Designing a nanobody against a bleomycin resistance protein

The target is a bleomycin resistance protein from Rhodobacterales.

Target sequence: MRLGRATPILRMFDEGKAREFYVDWLQFKVQFEHRFGANMPLYLGLVRDDLELHLSEHHGDTTPGTRVRLAVDGIHAFYDDIASRRYAFLRPGAPQKQEWGEWDLTLTDPFGNKLTFYENMQ

Starting nanobody, numbered sequentially along the chain: QVQLVESGGGSVQAGGSLRLSCAASGNTLSNYNLGWFRQAPGKEREGVAALFTRIGRTYYADSVKGRFTVSLDNAKNTVYLQMNSLKPEDTALYYCAAAPNGKYVEAMDPSSYDYWGQGTQVTVSA

In silico complex, binder last:
Amino acid sequence: MRLGRATPILRMFDEGKAREFYVDWLQFKVQFEHRFGANMPLYLGLVRDDLELHLSEHHGDTTPGTRVRLAVDGIHAFYDDIASRRYAFLRPGAPQKQEWGEWDLTLTDPFGNKLTFYENMQ
Amino acid sequence: QVQLVESGGGSVQAGGSLRLSCAASGNTLSNYNLGWFRQAPGKEREGVAALFTRIGRTYYADSVKGRFTVSLDNAKNTVYLQMNSLKPEDTALYYCAAAPNGKYVEAMDPSSYDYWGQGTQVTVSA
Repeated sequence: MRLGRATPILRMFDEGKAREFYVDWLQFKVQFEHRFGANMPLYLGLVRDDLELHLSEHHGDTTPGTRVRLAVDGIHAFYDDIASRRYAFLRPGAPQKQEWGEWDLTLTDPFGNKLTFYENMQ
Repeated sequence: QVQLVESGGGSVQAGGSLRLSCAASGNTLSNYNLGWFRQAPGKEREGVAALFTRIGRTYYADSVKGRFTVSLDNAKNTVYLQMNSLKPEDTALYYCAAAPNGKYVEAMDPSSYDYWGQGTQVTVSA
């Protein structure tokens, strides 16, 4: 028996703002999406490389303002990639060297969720 | 392509139960979002229950919430609708429907679904 990857569910409040941040800027692809009916809460499945995360407008699926730590192989290349594109509401800072032996980079999405991308120093 | 065949309809007195089955061929139902719809004479087709198989989320119309349960048996490639505490207003032709998991789906909207069964009649007498 082996436990595998986590799939975080993050709170989303606006589909358009979510797509601008996650799809247009961070280049996640939409894997699936569904809702009960028109103008009802959306559930959105996103993937980039091996990373899968979900966004939910449904009450009770998750709490807003959650932090997730996301492992990256090649964090400086990841920074270069996202910095090469414009996002209207923030510019990313370069990865920061941490005294406990990692590089990390935190992005805050439009809903207050914090994505901490990290890579252990070698 | 998936092909869907409903069964399990029939006549029952109010307060009774029925279990509808929708057997699939040509593809595995776990690759689809699944819906149950019904149409009474002179009325439009309406959504009853849905199962989004990727994450196991279910949706129910308010009129059936608490009485109906949708489920999937992967081994039999069959989706079920367990209908309890049946009422005369549940009388209708019941359809199962499927949409691929990658498609955007509004659970209660018939136009979201690509594949349909031929329907099975449920009649509930007072």

The structures and binding effects described here all come from prediction, not measurement.

Variant 1. Does Y59F reduce the binder's affinity for the target? Prediction: yes, sharply. In the starting design, Y59 in CDR2 rests against target R35, F36 and H58, and hydrogen-bonds to H58. Phenylalanine keeps the ring and lacks only the hydroxyl, yet the variant cannot be placed reliably on the target, so its contacts cannot explain the size of the drop. The starting sequence remains the working design.

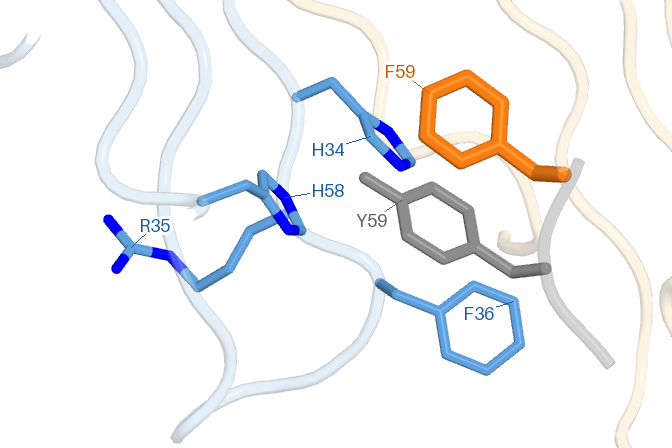
Y59F near target H34, R35, F36 and H58, with the old side chain gray, the new one orange and target residues blue. Only one of the repeated predictions is pictured each time, with dashes for its possible hydrogen bonds; some don't hold up in repeat predictions, and the text doesn't count them.

Variant 2. Can you tell whether T58R+Y104G+V105I+E106Q affects binding? Prediction: it seems to, and binding weakens greatly. Binder T58 has no lasting target contact, but the other three positions lie in a stretch of CDR3 that runs along the target. Y104 lies against target E33, H34 and R35, V105 makes backbone hydrogen bonds with E33 and R35, and E106 reaches R35, G37 and A38. No dependable pose emerges, and no single mutation can be blamed. All four are dropped.

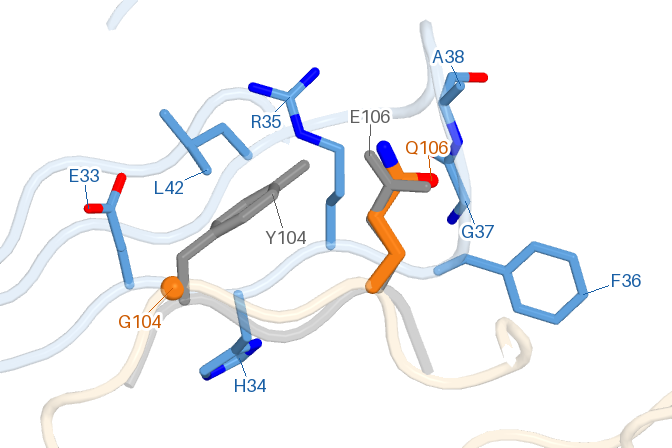
E106Q and Y104G, laid onto the earlier design's pose, near target E33 through A38.

Variant 3. Might the E106S variant be expected to bind more poorly? Prediction: yes, poorer binding is expected. Binder E106 lies along target R35, G37 and A38 and hydrogen-bonds to the backbone of A38. Serine is uncharged and probably too short to span this loop, though the variant's pose is too uncertain to confirm that. E106 stays.

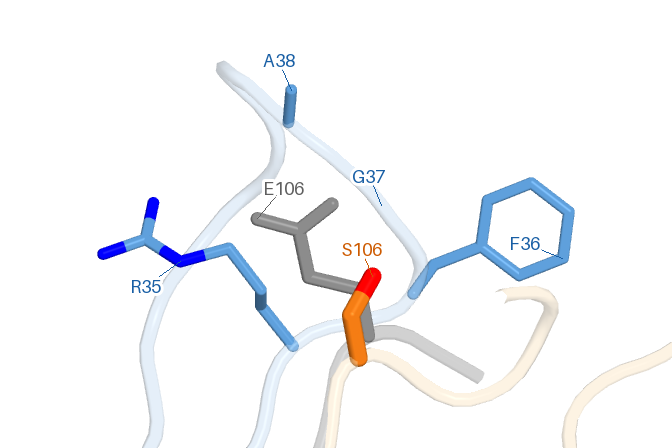
E106S beside target R35, F36, G37 and A38.

Variant 4. Is M108S harmful or helpful? Prediction: helpful, apparently. In CDR3, M108 touches target F36 and pairs with it backbone to backbone. Serine keeps both contacts and adds another hydrogen bond to the backbone of F36. A small hydroxyl-bearing side chain may suit this exposed backbone better than a long, flexible, nonpolar one. M108S enters the working design.

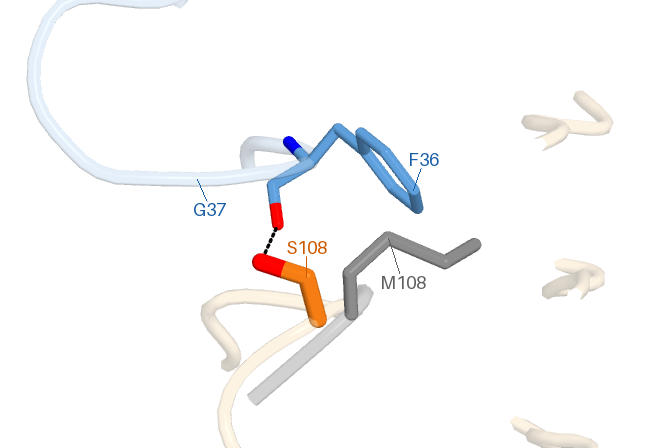
M108S beside target F36 and G37.

Variant 5. Does K103E reduce affinity for the target? Prediction: no, it leaves it about as is. Binder K103 only grazes target E33, and glutamate does the same. Reversing a charge near an acidic residue could be costly, but this side chain seems too loosely engaged for that to matter. K103 stays.

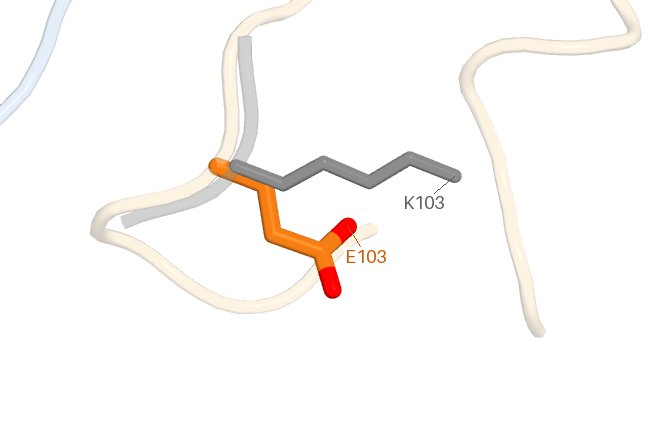
K103E, with no target residue close enough to be drawn.

Variant 6. Can you tell whether F52M+Y59E+Y104P+S108F affects binding? Prediction: it seems to, with much weaker binding. Binder M52 trades contact with target R35 for F32 and Y43, while still touching H34. E59 loses target H58, P104 retains only E33, and F108 gives up the extra hydrogen bond to F36. New contacts elsewhere evidently fail to compensate, though the cost cannot be divided among the mutations. None is kept.

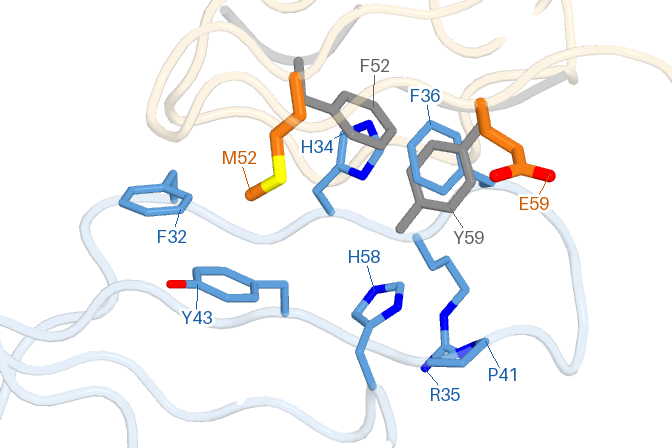
Y59E and F52M among target F32, H34, R35, F36, Y43 and H58.

Variant 7. Might I55M+R57Y+V105Y+S108G be expected to bind more poorly? Prediction: no, binding should be similar. Binder Y57 gives up arginine's salt bridge to target D61, but hydrogen-bonds to H58 and D61 and lays its ring against H34 and Y43. M55 swaps target H34 for H54, Y105 pairs with the backbone of E33 as well as R35, and G108 keeps only its backbone bond to F36. Gains and losses may cancel. The working design is unchanged.

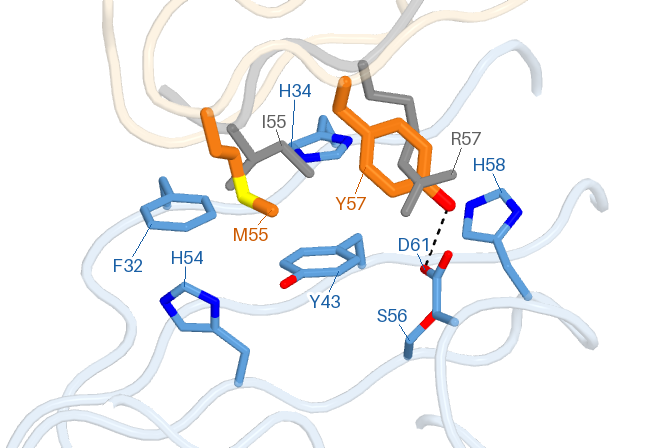
R57Y and I55M near target F32, H34, Y43, H54, H58 and D61.

Variant 8. Is F52R+I55L+Y59L+N101D harmful or helpful? Prediction: very harmful, apparently. Binder F52, I55 and Y59 together cover a ring-rich patch formed by target F32, H34, F36, Y43 and H58, whereas N101 hardly reaches F32. Removing two aromatic rings and adding a charge may spoil that packing, but with no trustworthy pose the cause stays open. The set is discarded.

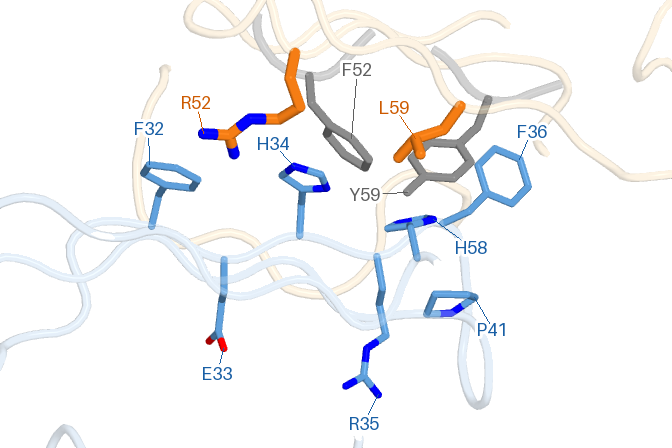
Y59L and F52R near target F32, H34, R35, F36 and H58.

Variant 9. Does I55V reduce affinity for the target? Prediction: no, it stays about the same. Binder I55 nestles against target F32, H34 and Y43. Valine, one carbon smaller, loses H34 but still meets the other two, which suggests that a modest nonpolar side chain is enough here. With no clear gain, I55 stays.

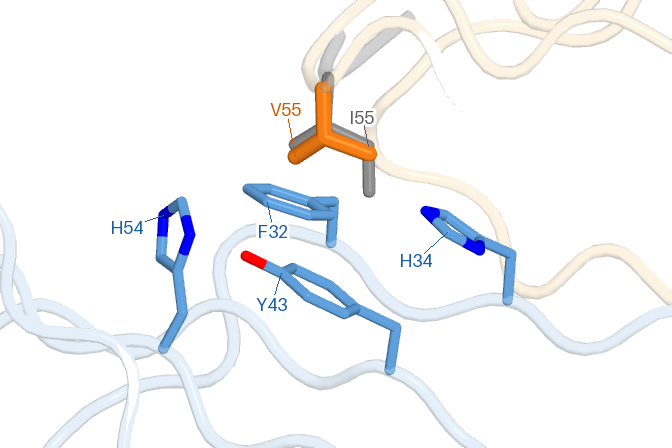
I55V beside target F32, H34, Y43 and H54.

Variant 10. Can you tell whether I55S affects binding? Prediction: it seems to, and binding weakens. Serine still touches target F32 and Y43 and even hydrogen-bonds to H34. However, binder R54 loses its salt bridge to target E52, and binder Y59 loses its hold on H58. A nonpolar residue at 55 may help seat all of CDR2, a role that one new hydrogen bond does not replace. I55 is retained.

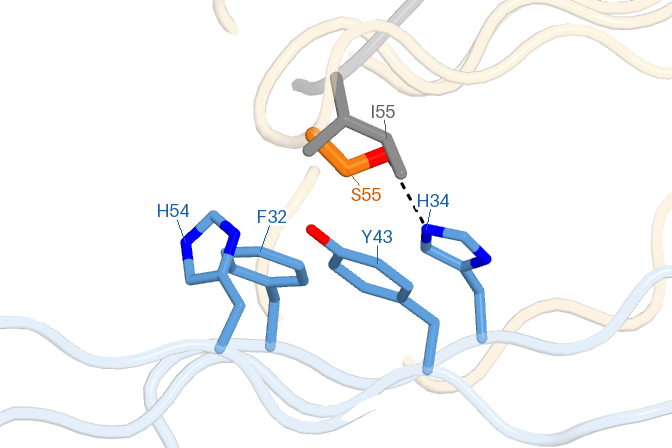
I55S beside target F32, H34, Y43 and H54.

Variant 11. Might the R57N variant be expected to bind more poorly? Prediction: yes, it should. Binder R57 lies against target H58 and forms a salt bridge with D61. Asparagine makes neither contact and only brushes H34. Since tyrosine is tolerated in variant 7, reaching H58 and D61 may matter more than positive charge itself. R57 stays.

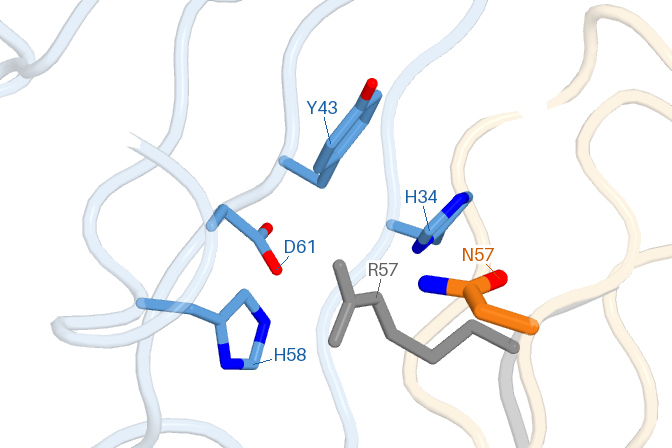
R57N near target H34, Y43, H58 and D61.

Variant 12. Is F52Y+R54N+Y59G+N101M harmful or helpful? Prediction: neither, apparently. Binder N54 loses arginine's hydrogen bond to target Q31 and salt bridge to E52, G59 scarcely touches F36, and M101 makes no lasting contact. Meanwhile Y52 hydrogen-bonds to the backbone of target R35 and F36, and binder A50 and A61 come to rest against F36. These gains may offset the losses, but none is tested alone. The mutations are not carried forward.

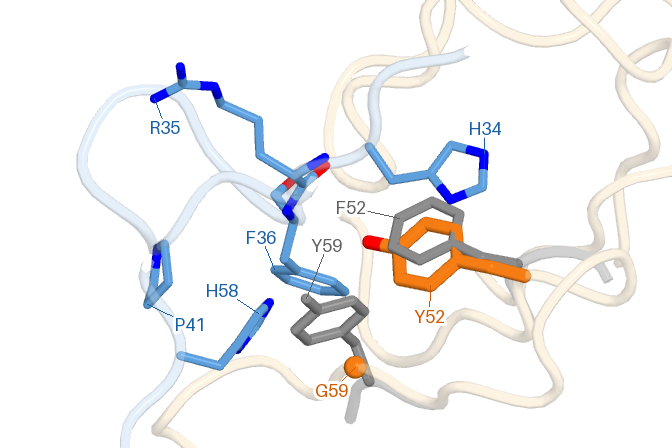
F52Y and Y59G near target H34, R35, F36 and H58.

Variant 13. Does G102F reduce affinity for the target? Prediction: no, it changes little. Binder G102 just skims target Q31, and the much larger phenylalanine only skims Q31 and F32. The ring appears to find no surface to settle against, so its bulk brings little. G102 stays.

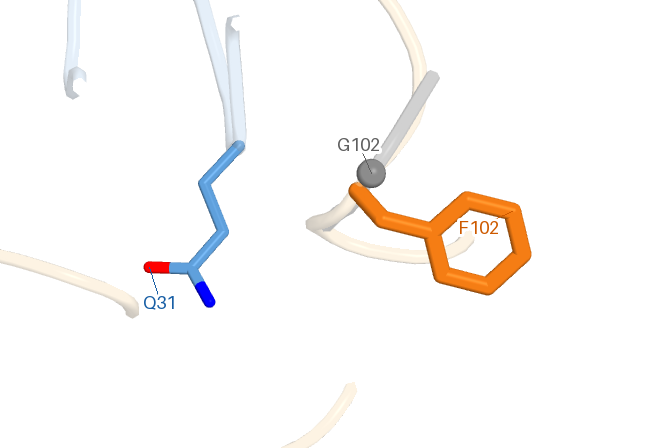
G102F near target Q31.

Variant 14. Can you tell whether E106D affects binding? Prediction: it seems to, with weaker binding. Aspartate keeps the charge but is one carbon shorter. It hydrogen-bonds to the backbone of target G37 and no longer reaches A38, while binder A107 loses its backbone bond to F36. Together with E106S, this suggests that glutamate's length lets it meet the loop without disturbing the neighboring backbone pairing. E106 is kept.

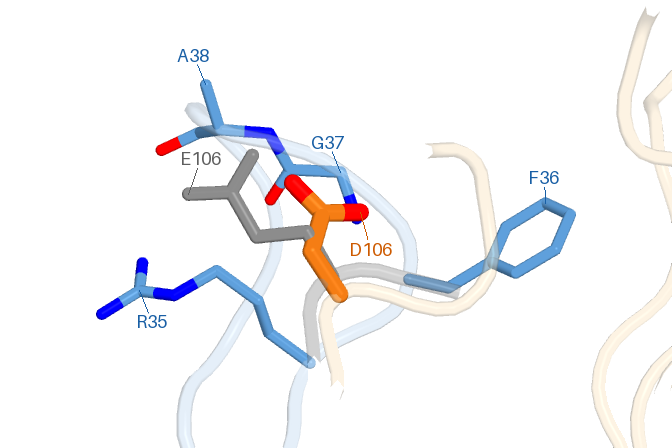
E106D beside target R35, F36, G37 and A38.

Variant 15. Might the Y59W variant be expected to bind more poorly? Prediction: no, it should bind better. Tryptophan gives up tyrosine's contact and hydrogen bond with target H58 but stays against F36. Binder F52 and R57 now also touch F36, while S108 no longer packs against it. The gain may come from a better enclosure of that ring. The H58 hydrogen bond thus appears dispensable, which leaves the Y59F result unexplained. Y59W joins M108S in the working design.

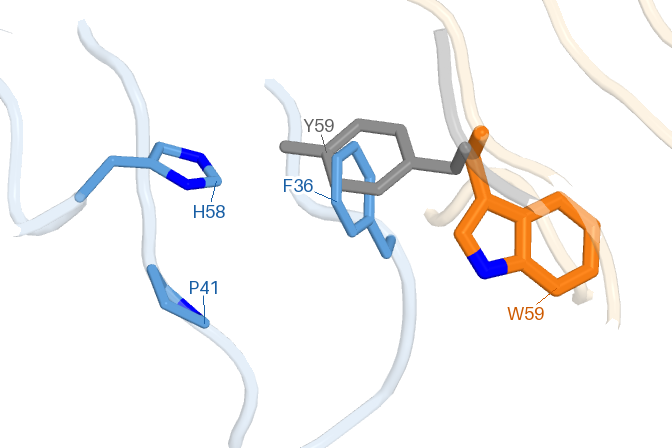
Y59W near target F36, P41 and H58.

Variant 16. Is Y104P harmful or helpful? Prediction: very harmful, apparently. Binder Y104 lies along target E33, H34 and R35 and hydrogen-bonds to R35, whereas the proline variant has no credible pose. Proline restricts the backbone and lacks an amide hydrogen, so it may distort the stretch of CDR3 that pairs with the target strand. Y104 stays.

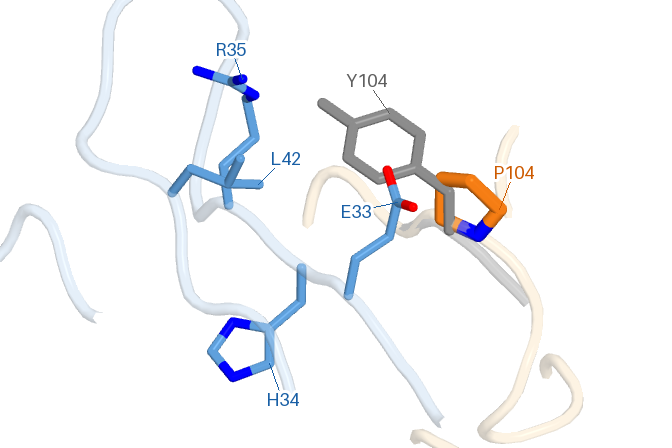
Y104P near target E33, H34, R35 and L42.

Variant 17. Does G102N+K103S+Y104K+V105T reduce affinity for the target? Prediction: no, it raises it. Binder S103 and T105 each gain a backbone hydrogen bond with target E33, and T105 keeps the one with R35. K104 touches only E33, where its positive charge may be welcome, and N102 remains peripheral. Longer strand pairing may outweigh the lost tyrosine contacts and a few others nearby, though no one mutation can take the credit. All four enter the working design.

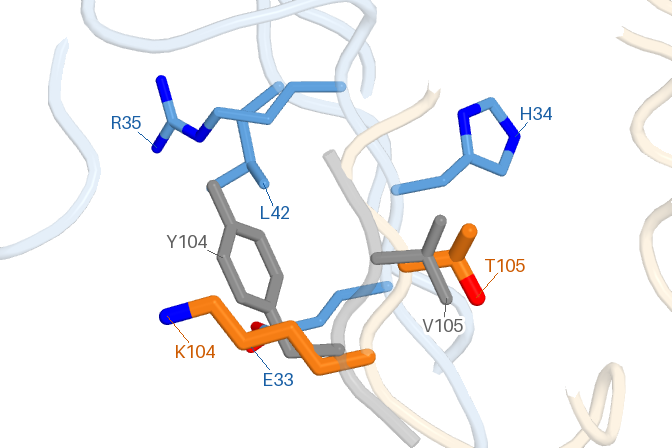
Y104K and V105T near target E33, H34, R35 and L42.

The best design overall carries Y59W+G102N+K103S+Y104K+V105T+M108S. It is predicted to bind far better than the starting nanobody, with moderate confidence in the modelled interface.

Final sequence: QVQLVESGGGSVQAGGSLRLSCAASGNTLSNYNLGWFRQAPGKEREGVAALFTRIGRTWYADSVKGRFTVSLDNAKNTVYLQMNSLKPEDTALYYCAAAPNNSKTEASDPSSYDYWGQGTQVTVSA

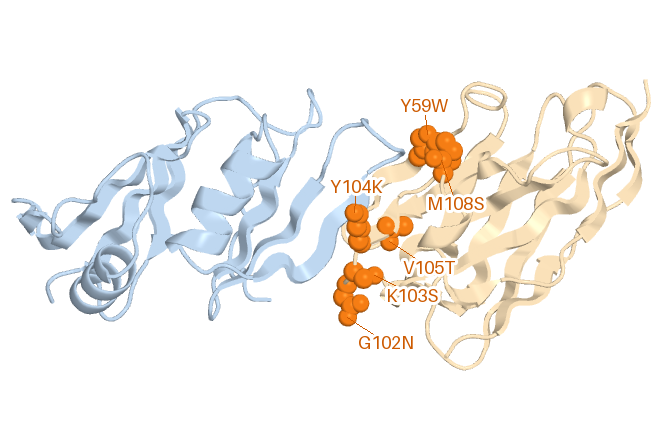
The whole final complex, with the target pale blue, the binder pale orange and side chains that differ from the start as orange spheres.

The predictions favor a binder whose CDR3 pairs backbone to backbone with target E33, R35 and F36, through binder positions 103, 105, 107 and 108. Along this stretch they favor glutamate at 106, long enough to reach target A38, and serine at 108, able to add a bond to the F36 backbone. Position 104 can do without a ring, at least when lysine arrives with the neighboring changes.

In CDR2, the predictions favor aromatic residues around target H34 and F36, namely phenylalanine at 52 and tryptophan at 59. Position 55 prefers a nonpolar side chain, such as isoleucine or valine, against target Y43, and 57 a long one that reaches H58 and D61. Binder R54 links target Q31 and E52, though its loss is tolerated in one combination.

The predictions argue against proline at 104, shorter side chains at 57 or 106, serine at 55 and phenylalanine at 59. They show little to gain from bulk at 102 or charge reversal at 103, where the side chains hardly meet the target.